# Mutating a minibinder against Cmr5

Our target is Cmr5, a CRISPR type III-B/RAMP module-associated protein from an unclassified Thermococcus.

Target sequence: MSTEQERAKFAYDKVSGIKGKGFEDDYKSYVKRAPAMILTNGLIQTLAYYKSKSKGADAYEELFNQINEWLKSMGYFKEDCNENRVNNVLEWLIKCANDIEIYMATLETLSLLNWLKRFADAMIGKKGEKS

Starting binder: DDDDDDDDDEAIAILIYLLQQLENAFQHNPHDKELLKSFIKQIKEFMSKHDQENFGFADYILDALNIKIDEDDQ

Modelled complex:
Amino acid sequence: MSTEQERAKFAYDKVSGIKGKGFEDDYKSYVKRAPAMILTNGLIQTLAYYKSKSKGADAYEELFNQINEWLKSMGYFKEDCNENRVNNVLEWLIKCANDIEIYMATLETLSLLNWLKRFADAMIGKKGEKS
Amino acid sequence: DDDDDDDDDEAIAILIYLLQQLENAFQHNPHDKELLKSFIKQIKEFMSKHDQENFGFADYILDALNIKIDEDDQ
Repeated sequence: MSTEQERAKFAYDKVSGIKGKGFEDDYKSYVKRAPAMILTNGLIQTLAYYKSKSKGADAYEELFNQINEWLKSMGYFKEDCNENRVNNVLEWLIKCANDIEIYMATLETLSLLNWLKRFADAMIGKKGEKS
Repeated sequence: DDDDDDDDDEAIAILIYLLQQLENAFQHNPHDKELLKSFIKQIKEFMSKHDQENFGFADYILDALNIKIDEDDQ
């Protein structure tokens, strides 16, 4: 219950910060599609895709950073693991995480995305809204 | 004919819920193999009814959990 409240608060604060930015519509679209991509291709491939597509200060970078910040705050990774130095959750998933850890991080990410999607839907203009 | 994203979202939400129930069962009853395998079976049945190709990673991780459950029987 308190973790769900913390997840909701984090998502609310993050989406509130996105409203009005030039990439807000892209963010809403990407966060809507993210759960299916994760369930099909996995968290690692999804995060790698965001990194590869981002041109900086865009919806891909924002979504990656939100997931990374949340998973770090929940204790899913530390900056050193198994003698590896990692700078973000994607590196941790590749270099350190075992199958159970990947499973748990994936479920936590899906739970966060559910709140991000709900708040994006509520706070960012509806699909098809004129510019 | 064309399914809306809303139908996919409903199936995804149910799958996430089922996976969370399995996670909870694994954390609280890690040695109750019958319970854990029952959850895995239910999730795989759900996925097979909803175009299993869209849940390839979920299917992979469930197989990994099945193997781990059997290994804990040592």

Every structure and every effect on binding here comes from computation, not from experiment.

## Trial 1

We begin with two binder mutations, glutamate 23 to isoleucine and isoleucine 61 to histidine. Glu23, in helix 1, lies against the target's Met104 and Leu107, while Ile61, in helix 3, meets the target's Asp99 and Tyr103.

Once the pair is introduced, predicted binding weakens, so the starting design remains our best so far, the incumbent. The variant cannot be placed reliably on the target, and we cannot tell which mutation is responsible.

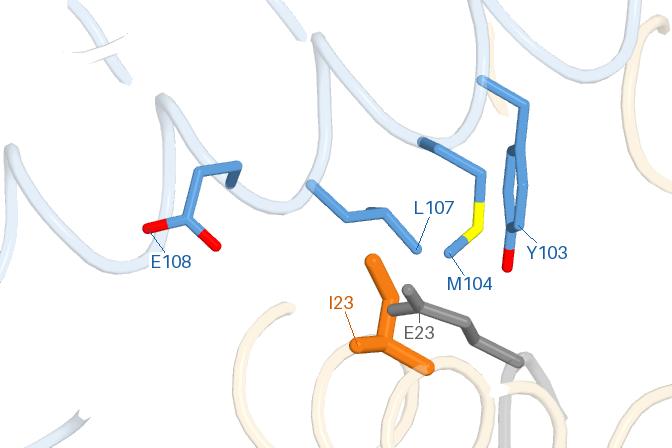
Glutamate 23 to isoleucine, with the old side chain gray, the new one orange, and the target's Tyr103, Met104, Leu107 and Glu108 blue. These views use one predicted model apiece and draw its polar contacts as dashes; a bond that most other predictions lack is treated as absent in the text.

## Trial 2

In helix 1, we change isoleucine 16 to threonine and leucine 22 to valine. Ile16 rests on the target's Leu110, and Leu22 just grazes its Tyr103.

With both mutations, the binder is expected to bind less avidly. No dependable binding geometry emerges, but smaller side chains, one of them polar, may cover this hydrophobic surface less well.

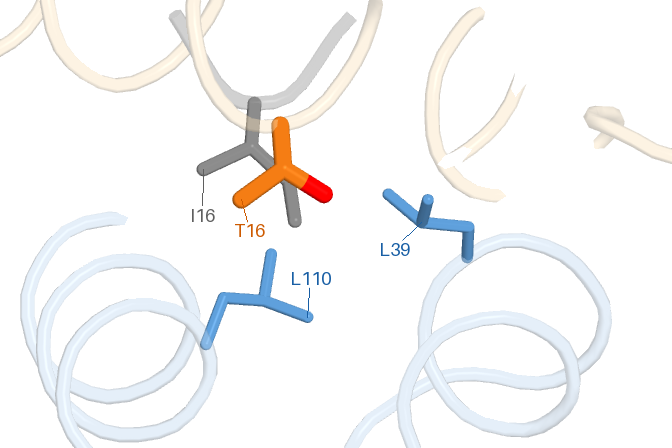
Isoleucine 16 to threonine, beside the target's Leu39 and Leu110.

## Trial 3

Now take glutamate 53 to glycine, at a binder loop position that only brushes the target's Thr40.

For the complex, this is computed to be an affinity-neutral change, and the incumbent stays. Gly53 makes no lasting target contact, and the glutamate side chain apparently offers little net benefit.

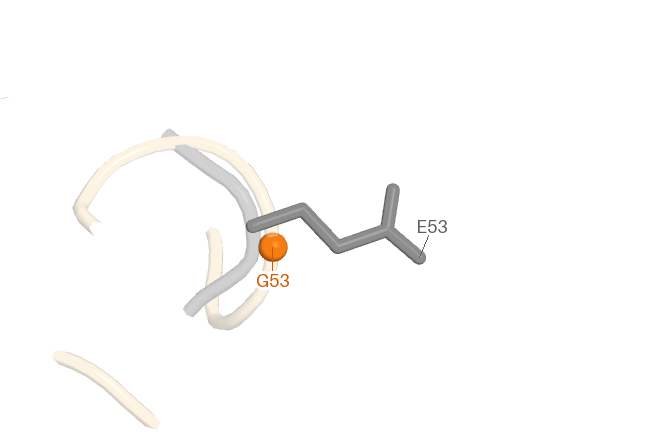
Glutamate 53 to glycine, with no target residue near enough to show.

## Trial 4

In the same loop, phenylalanine 55 to tyrosine adds a hydroxyl to a ring that leans on the target's Leu39.

Once it is introduced, the modelled binder is neither tighter nor weaker, so we keep phenylalanine. Tyr55 touches the target's Leu39 and Thr40. Elsewhere, binder Tyr60 gains packing and a hydrogen bond with target Asp99, while binder Leu19 loses target Leu107. Perhaps these shifts cancel.

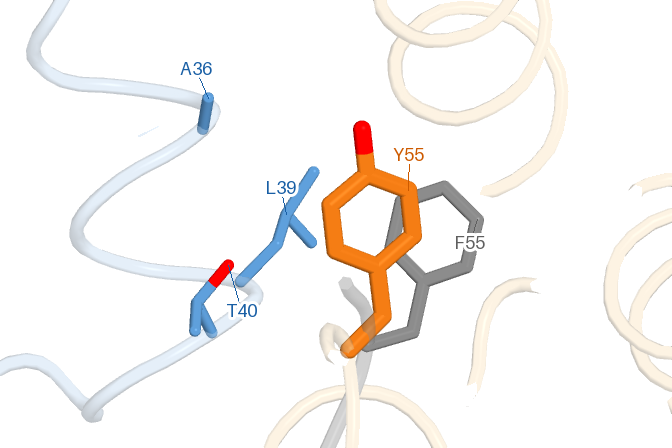
Phenylalanine 55 to tyrosine, near the target's Ala36, Leu39 and Thr40.

## Trial 5

What about isoleucine 61 to lysine? This puts a positive charge where the binder meets the target's Asp99 and Tyr103.

With lysine, the binder is predicted to hold the target less avidly, and its placement becomes uncertain. You might imagine a salt bridge to the aspartate, but branched hydrocarbon against the tyrosine ring probably matters more.

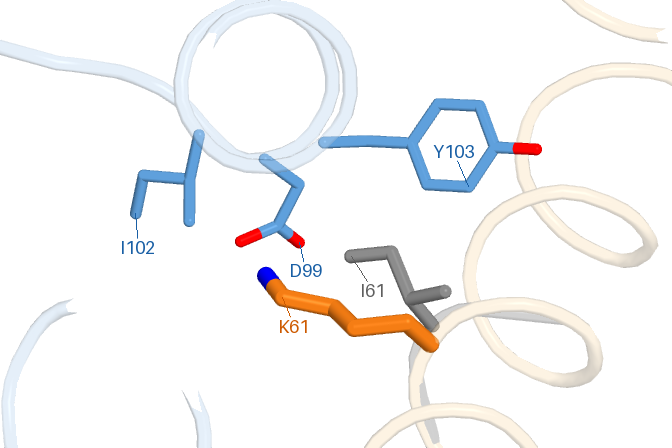
Isoleucine 61 to lysine, with the target's Asp99, Ile102 and Tyr103.

## Trial 6

Here we pair isoleucine 16 to valine with asparagine 54 to aspartate. Ile16 contacts the target's Leu110, and Asn54, in the loop, makes a backbone hydrogen bond to the target's Thr40.

The pair is affinity-neutral in the prediction and is not carried forward. Both contacts survive, plausibly because valine is still hydrophobic and a backbone bond can tolerate a different side chain.

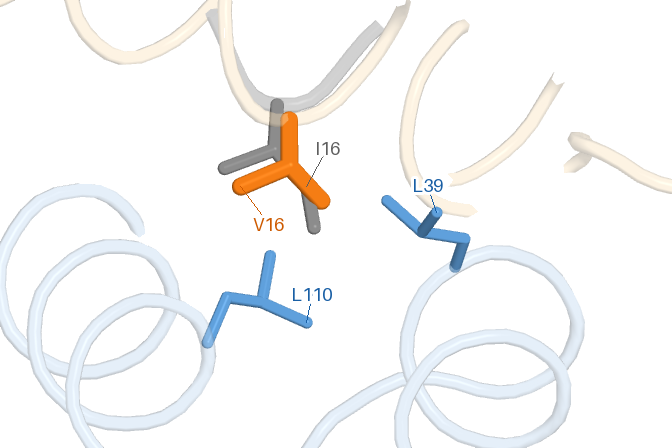
Isoleucine 16 to valine, beside the target's Leu39 and Leu110.

## Trial 7

Next comes glutamate 53 to glutamine, turning the acid that skims the target's Thr40 into a neutral amide.

Once glutamine is in, predicted binding tightens, and we have a new incumbent. Gln53 has no stable target contact, but binder Asn54 now nestles against target Thr40, and binder Glu23 gains a backbone hydrogen bond to target Tyr103. The benefit looks indirect. Charge removal alone is an unlikely explanation, since glycine also removes the charge without helping.

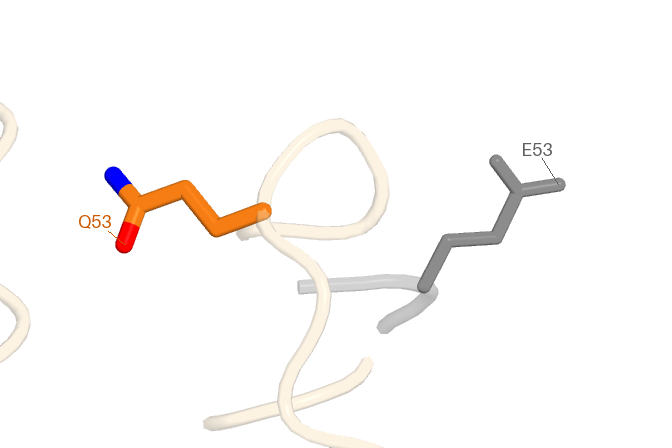
Glutamate 53 to glutamine, with the old binder overlaid on the new pose and no target residue close enough to draw.

## Trial 8

We now try asparagine 54 to glycine and glycine 56 to asparagine. Asn54 both touches and hydrogen-bonds to the target's Thr40, while Gly56, in helix 3, scarcely reaches the target's Leu39 and Thr40.

With this exchange, we expect less avid binding. Gly54 keeps the backbone bond but loses the packing, and Asn56 stays at the margin. The lost packing could matter, as could moving a glycine, which permits unusual backbone angles.

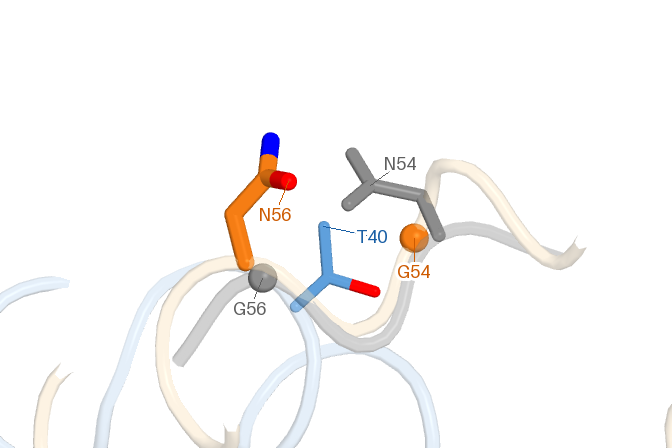
Asparagine 54 to glycine and glycine 56 to asparagine, by the target's Thr40.

## Trial 9

This trial combines aspartate 1 to glutamine with glutamate 23 to histidine. Asp1, at the binder's tip, grazes the target's Lys130. Glu23 lies against the target's Tyr103 and Leu107, with a backbone hydrogen bond to the former.

For the complex, the computed change is affinity-reducing. Gln1 has no regular partner, and His23 sits on the target's Met104 and Leu107. Binder Leu19 loses its backbone bond to target Tyr103, and binder Ile61 and Ala64 lose target Asp99, suggesting that both helices sit less snugly.

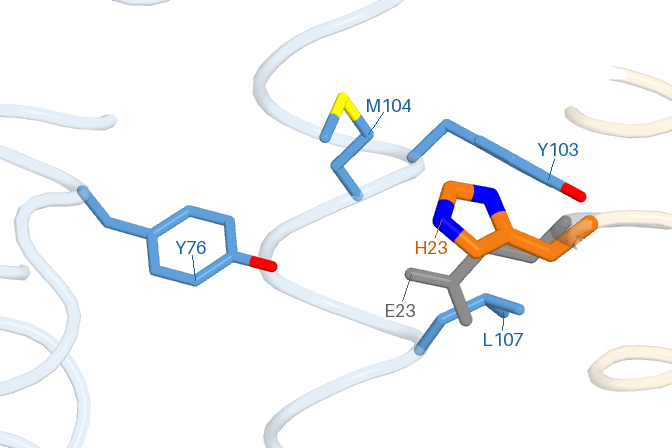
Glutamate 23 to histidine, among the target's Tyr76, Tyr103, Met104 and Leu107.

## Trial 10

Consider phenylalanine 57 to tyrosine, in helix 3. Phe57 forms backbone-to-backbone hydrogen bonds with the target's Leu39 and Thr40, and fits against the target's Asn41, Gly42 and Thr106.

Once the hydroxyl is added, the design becomes a weaker binder in the model. There is no trustworthy complex to inspect, but the site may lack room or a partner for a polar tip.

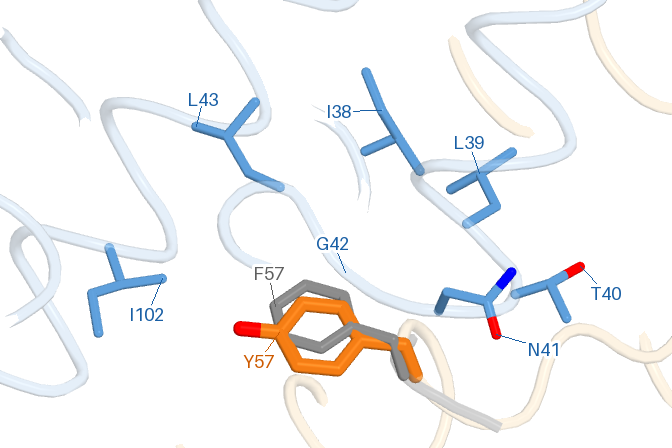
Phenylalanine 57 to tyrosine, with the target's Ile38 through Leu43 and Ile102.

## Trial 11

Staying in helix 3, we change tyrosine 60 to methionine and leucine 65 to alanine. Tyr60 hardly contacts the target's Asp99, whereas Leu65 presses on its Ile100 and Tyr103.

With these mutations, the binder is predicted to bind far less avidly, and it finds no convincing position. Losing leucine's hydrophobic bulk is a reasonable suspect, though this trial cannot separate the two effects.

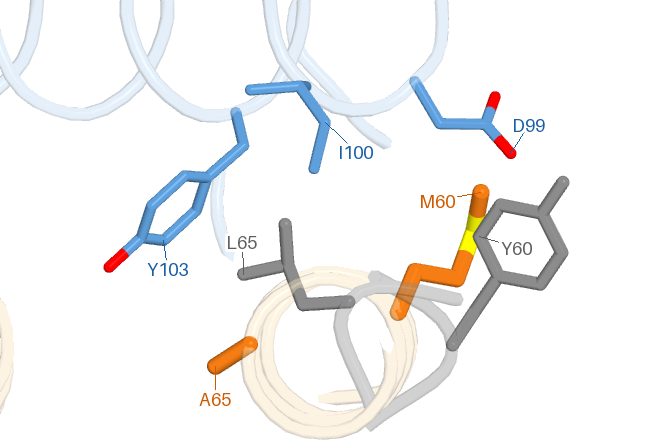
Leucine 65 to alanine and tyrosine 60 to methionine, near the target's Asp99, Ile100 and Tyr103.

## Trial 12

Now we have isoleucine 16 to tyrosine and, in helix 3, lysine 68 to methionine. The old residues touch the target's Leu110 and Ile100, respectively.

Together they reduce the modelled affinity. Both contacts persist, and Tyr16 even touches and hydrogen-bonds to the target's Ser111, but binder Glu23 loses its backbone bond to target Tyr103. The bulky ring may nudge helix 1, although the methionine could also contribute.

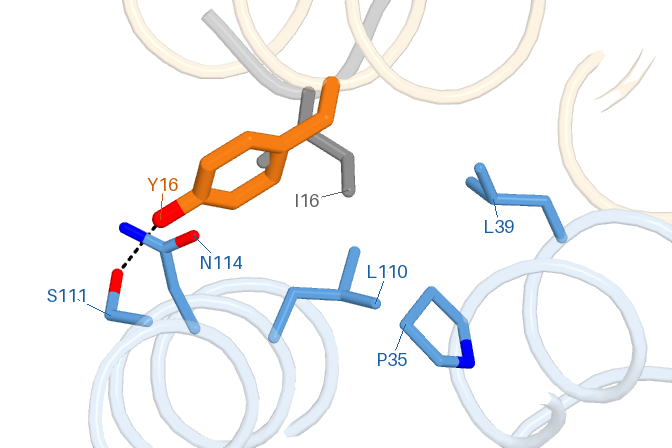
Isoleucine 16 to tyrosine, among the target's Pro35, Leu39, Leu110, Ser111 and Asn114.

## Trial 13

Glutamate 23 to arginine reverses a charge. Recall that the incumbent's Glu23 rests on the target's Tyr103 and Leu107, with a backbone bond to that tyrosine.

Once arginine is introduced, predicted binding becomes far tighter, and this variant takes over as incumbent. Arg23 lies along the target's Met104 and Leu107 and forms a salt bridge with its Glu108. Binder Gln20 also gains a hydrogen bond to the backbone of target Leu107. Arginine probably suits the site because its long stem covers hydrophobic surface while its tip reaches the acid, outweighing repulsion from the target's nearby Arg7.

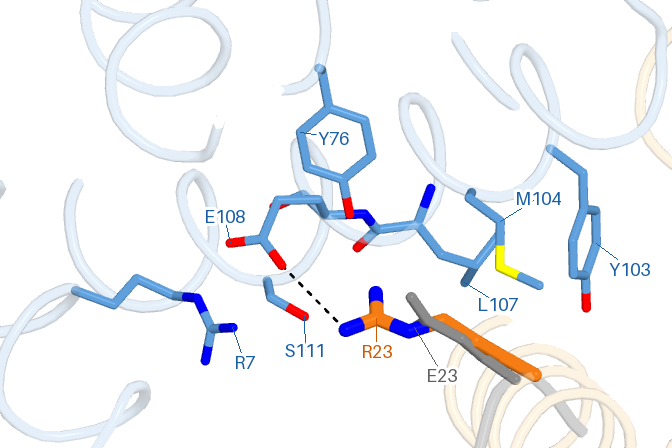
Glutamate 23 to arginine, with target residues including Arg7, Met104, Leu107 and Glu108.

## Trial 14

We revisit isoleucine 61 to lysine on this incumbent, where Ile61 still meets the target's Asp99 and Tyr103.

With lysine here, the binder is expected to bind far less avidly. Again no reliable arrangement appears, strengthening the inference that this position needs a hydrophobic side chain.

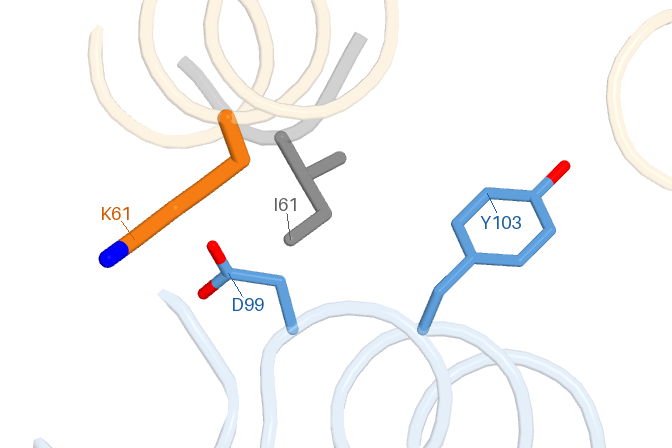
Isoleucine 61 to lysine, with the variant overlaid on the earlier design's pose beside the target's Asp99 and Tyr103.

## Trial 15

Histidine 50 to asparagine alters a binder loop residue with no consistent target contact.

The change is predicted to be affinity-neutral, and the incumbent stands. Asn50 does not engage the target either, which likely explains the indifference.

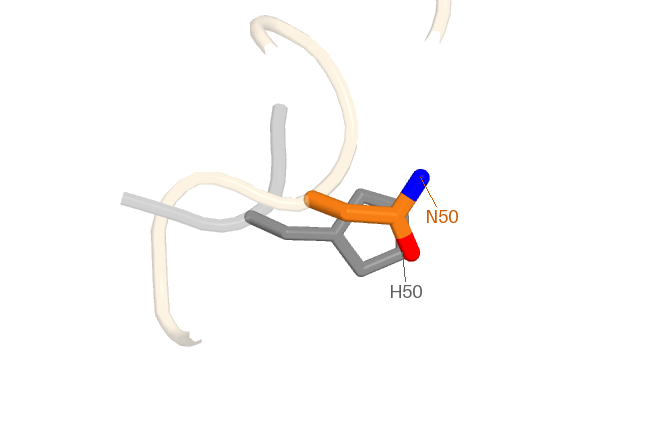
Histidine 50 to asparagine, with no target residue within drawing range.

## Trial 16

We return to phenylalanine 57 to tyrosine. Phe57 now contacts the target's Asn41, Gly42 and Ile102, alongside backbone bonds to the target's Leu39 and Thr40.

Once tyrosine is in, computed binding is again weaker. This time we can see that Tyr57 keeps those interactions except the one with target Ile102. A hydroxyl may be a poor match for that hydrophobic neighbour.

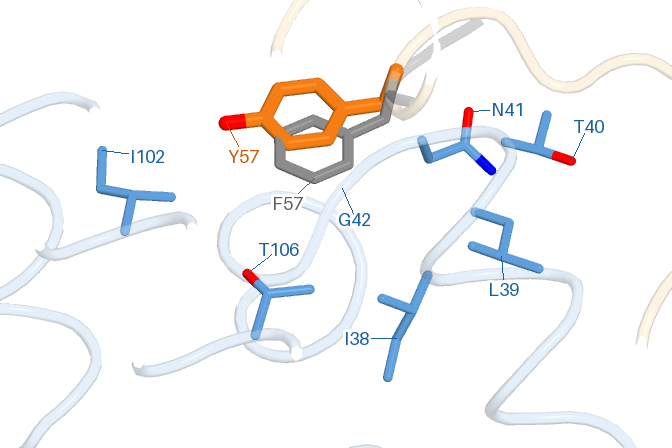
Phenylalanine 57 to tyrosine, with the target's Ile38 through Gly42, Ile102 and Thr106.

## Trial 17

Here we combine phenylalanine 26 to methionine, in helix 1, with alanine 64 to glutamate, in helix 3. Phe26 touches the target's Met104, and Ala64 its Asp99.

With both, the binder is predicted to bind more avidly and becomes the incumbent. Met26 spreads across the target's Ile100, Tyr103 and Met104, while Glu64 stays against the target's Asp99 despite their like charges. Binder Ile12 picks up target Leu39, and binder Arg23 hydrogen-bonds to target Tyr76. Flexible methionine may follow this surface better than a rigid ring, but neither mutation is tested alone.

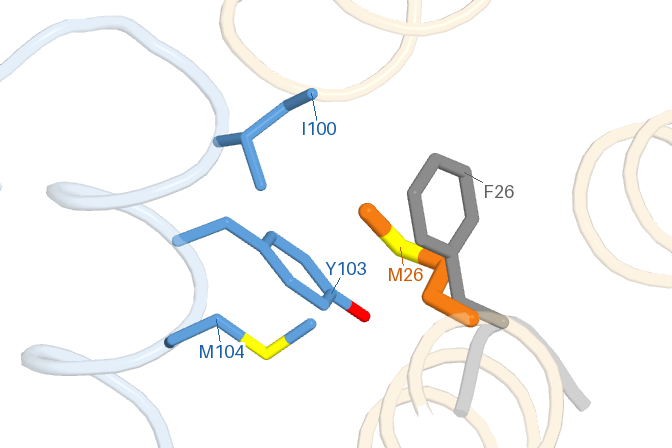
Phenylalanine 26 to methionine, beside the target's Ile100, Tyr103 and Met104.

## What this target wants

Our best design carries glutamate 53 to glutamine, glutamate 23 to arginine, phenylalanine 26 to methionine and alanine 64 to glutamate. Its interface is modelled with confidence, and its predicted binding is far better than the starting design's.

Final binder: DDDDDDDDDEAIAILIYLLQQLRNAMQHNPHDKELLKSFIKQIKEFMSKHDQQNFGFADYILDELNIKIDEDDQ

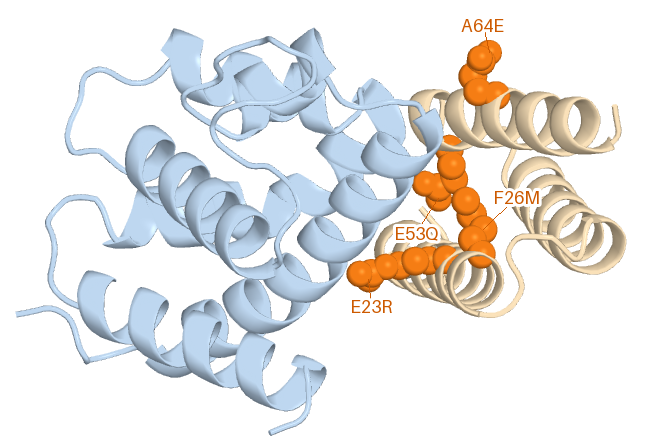
The whole final complex, with the target pale blue, the binder pale orange and the mutated side chains as orange spheres.

The predictions favor hydrophobic coverage from two binder helices. In helix 1, Ile12, Leu15 and Ile16 cover the target's Ala36, Leu39 and Leu110, while the binder's Leu19, Leu22 and Met26 gather around the target's Tyr103. From helix 3, Ile61 and Leu65 meet that same ring.

They also favor a long, positive side chain at binder position 23, reaching target Glu108, and glutamine at binder position 53. Binder Gln20 supplies hydrogen bonds to target Leu107 and Ser111, and the binder's Asn54, Phe57 and Ala58 provide backbone bonds around target Leu39 and Thr40.

On the binder, the predictions argue most clearly against lysine at 61 and tyrosine at 57. More tentatively, because those mutations come in pairs, they discourage shrinking Leu65, moving the glycine from 56 to 54, or replacing Ile16 with something polar or bulky.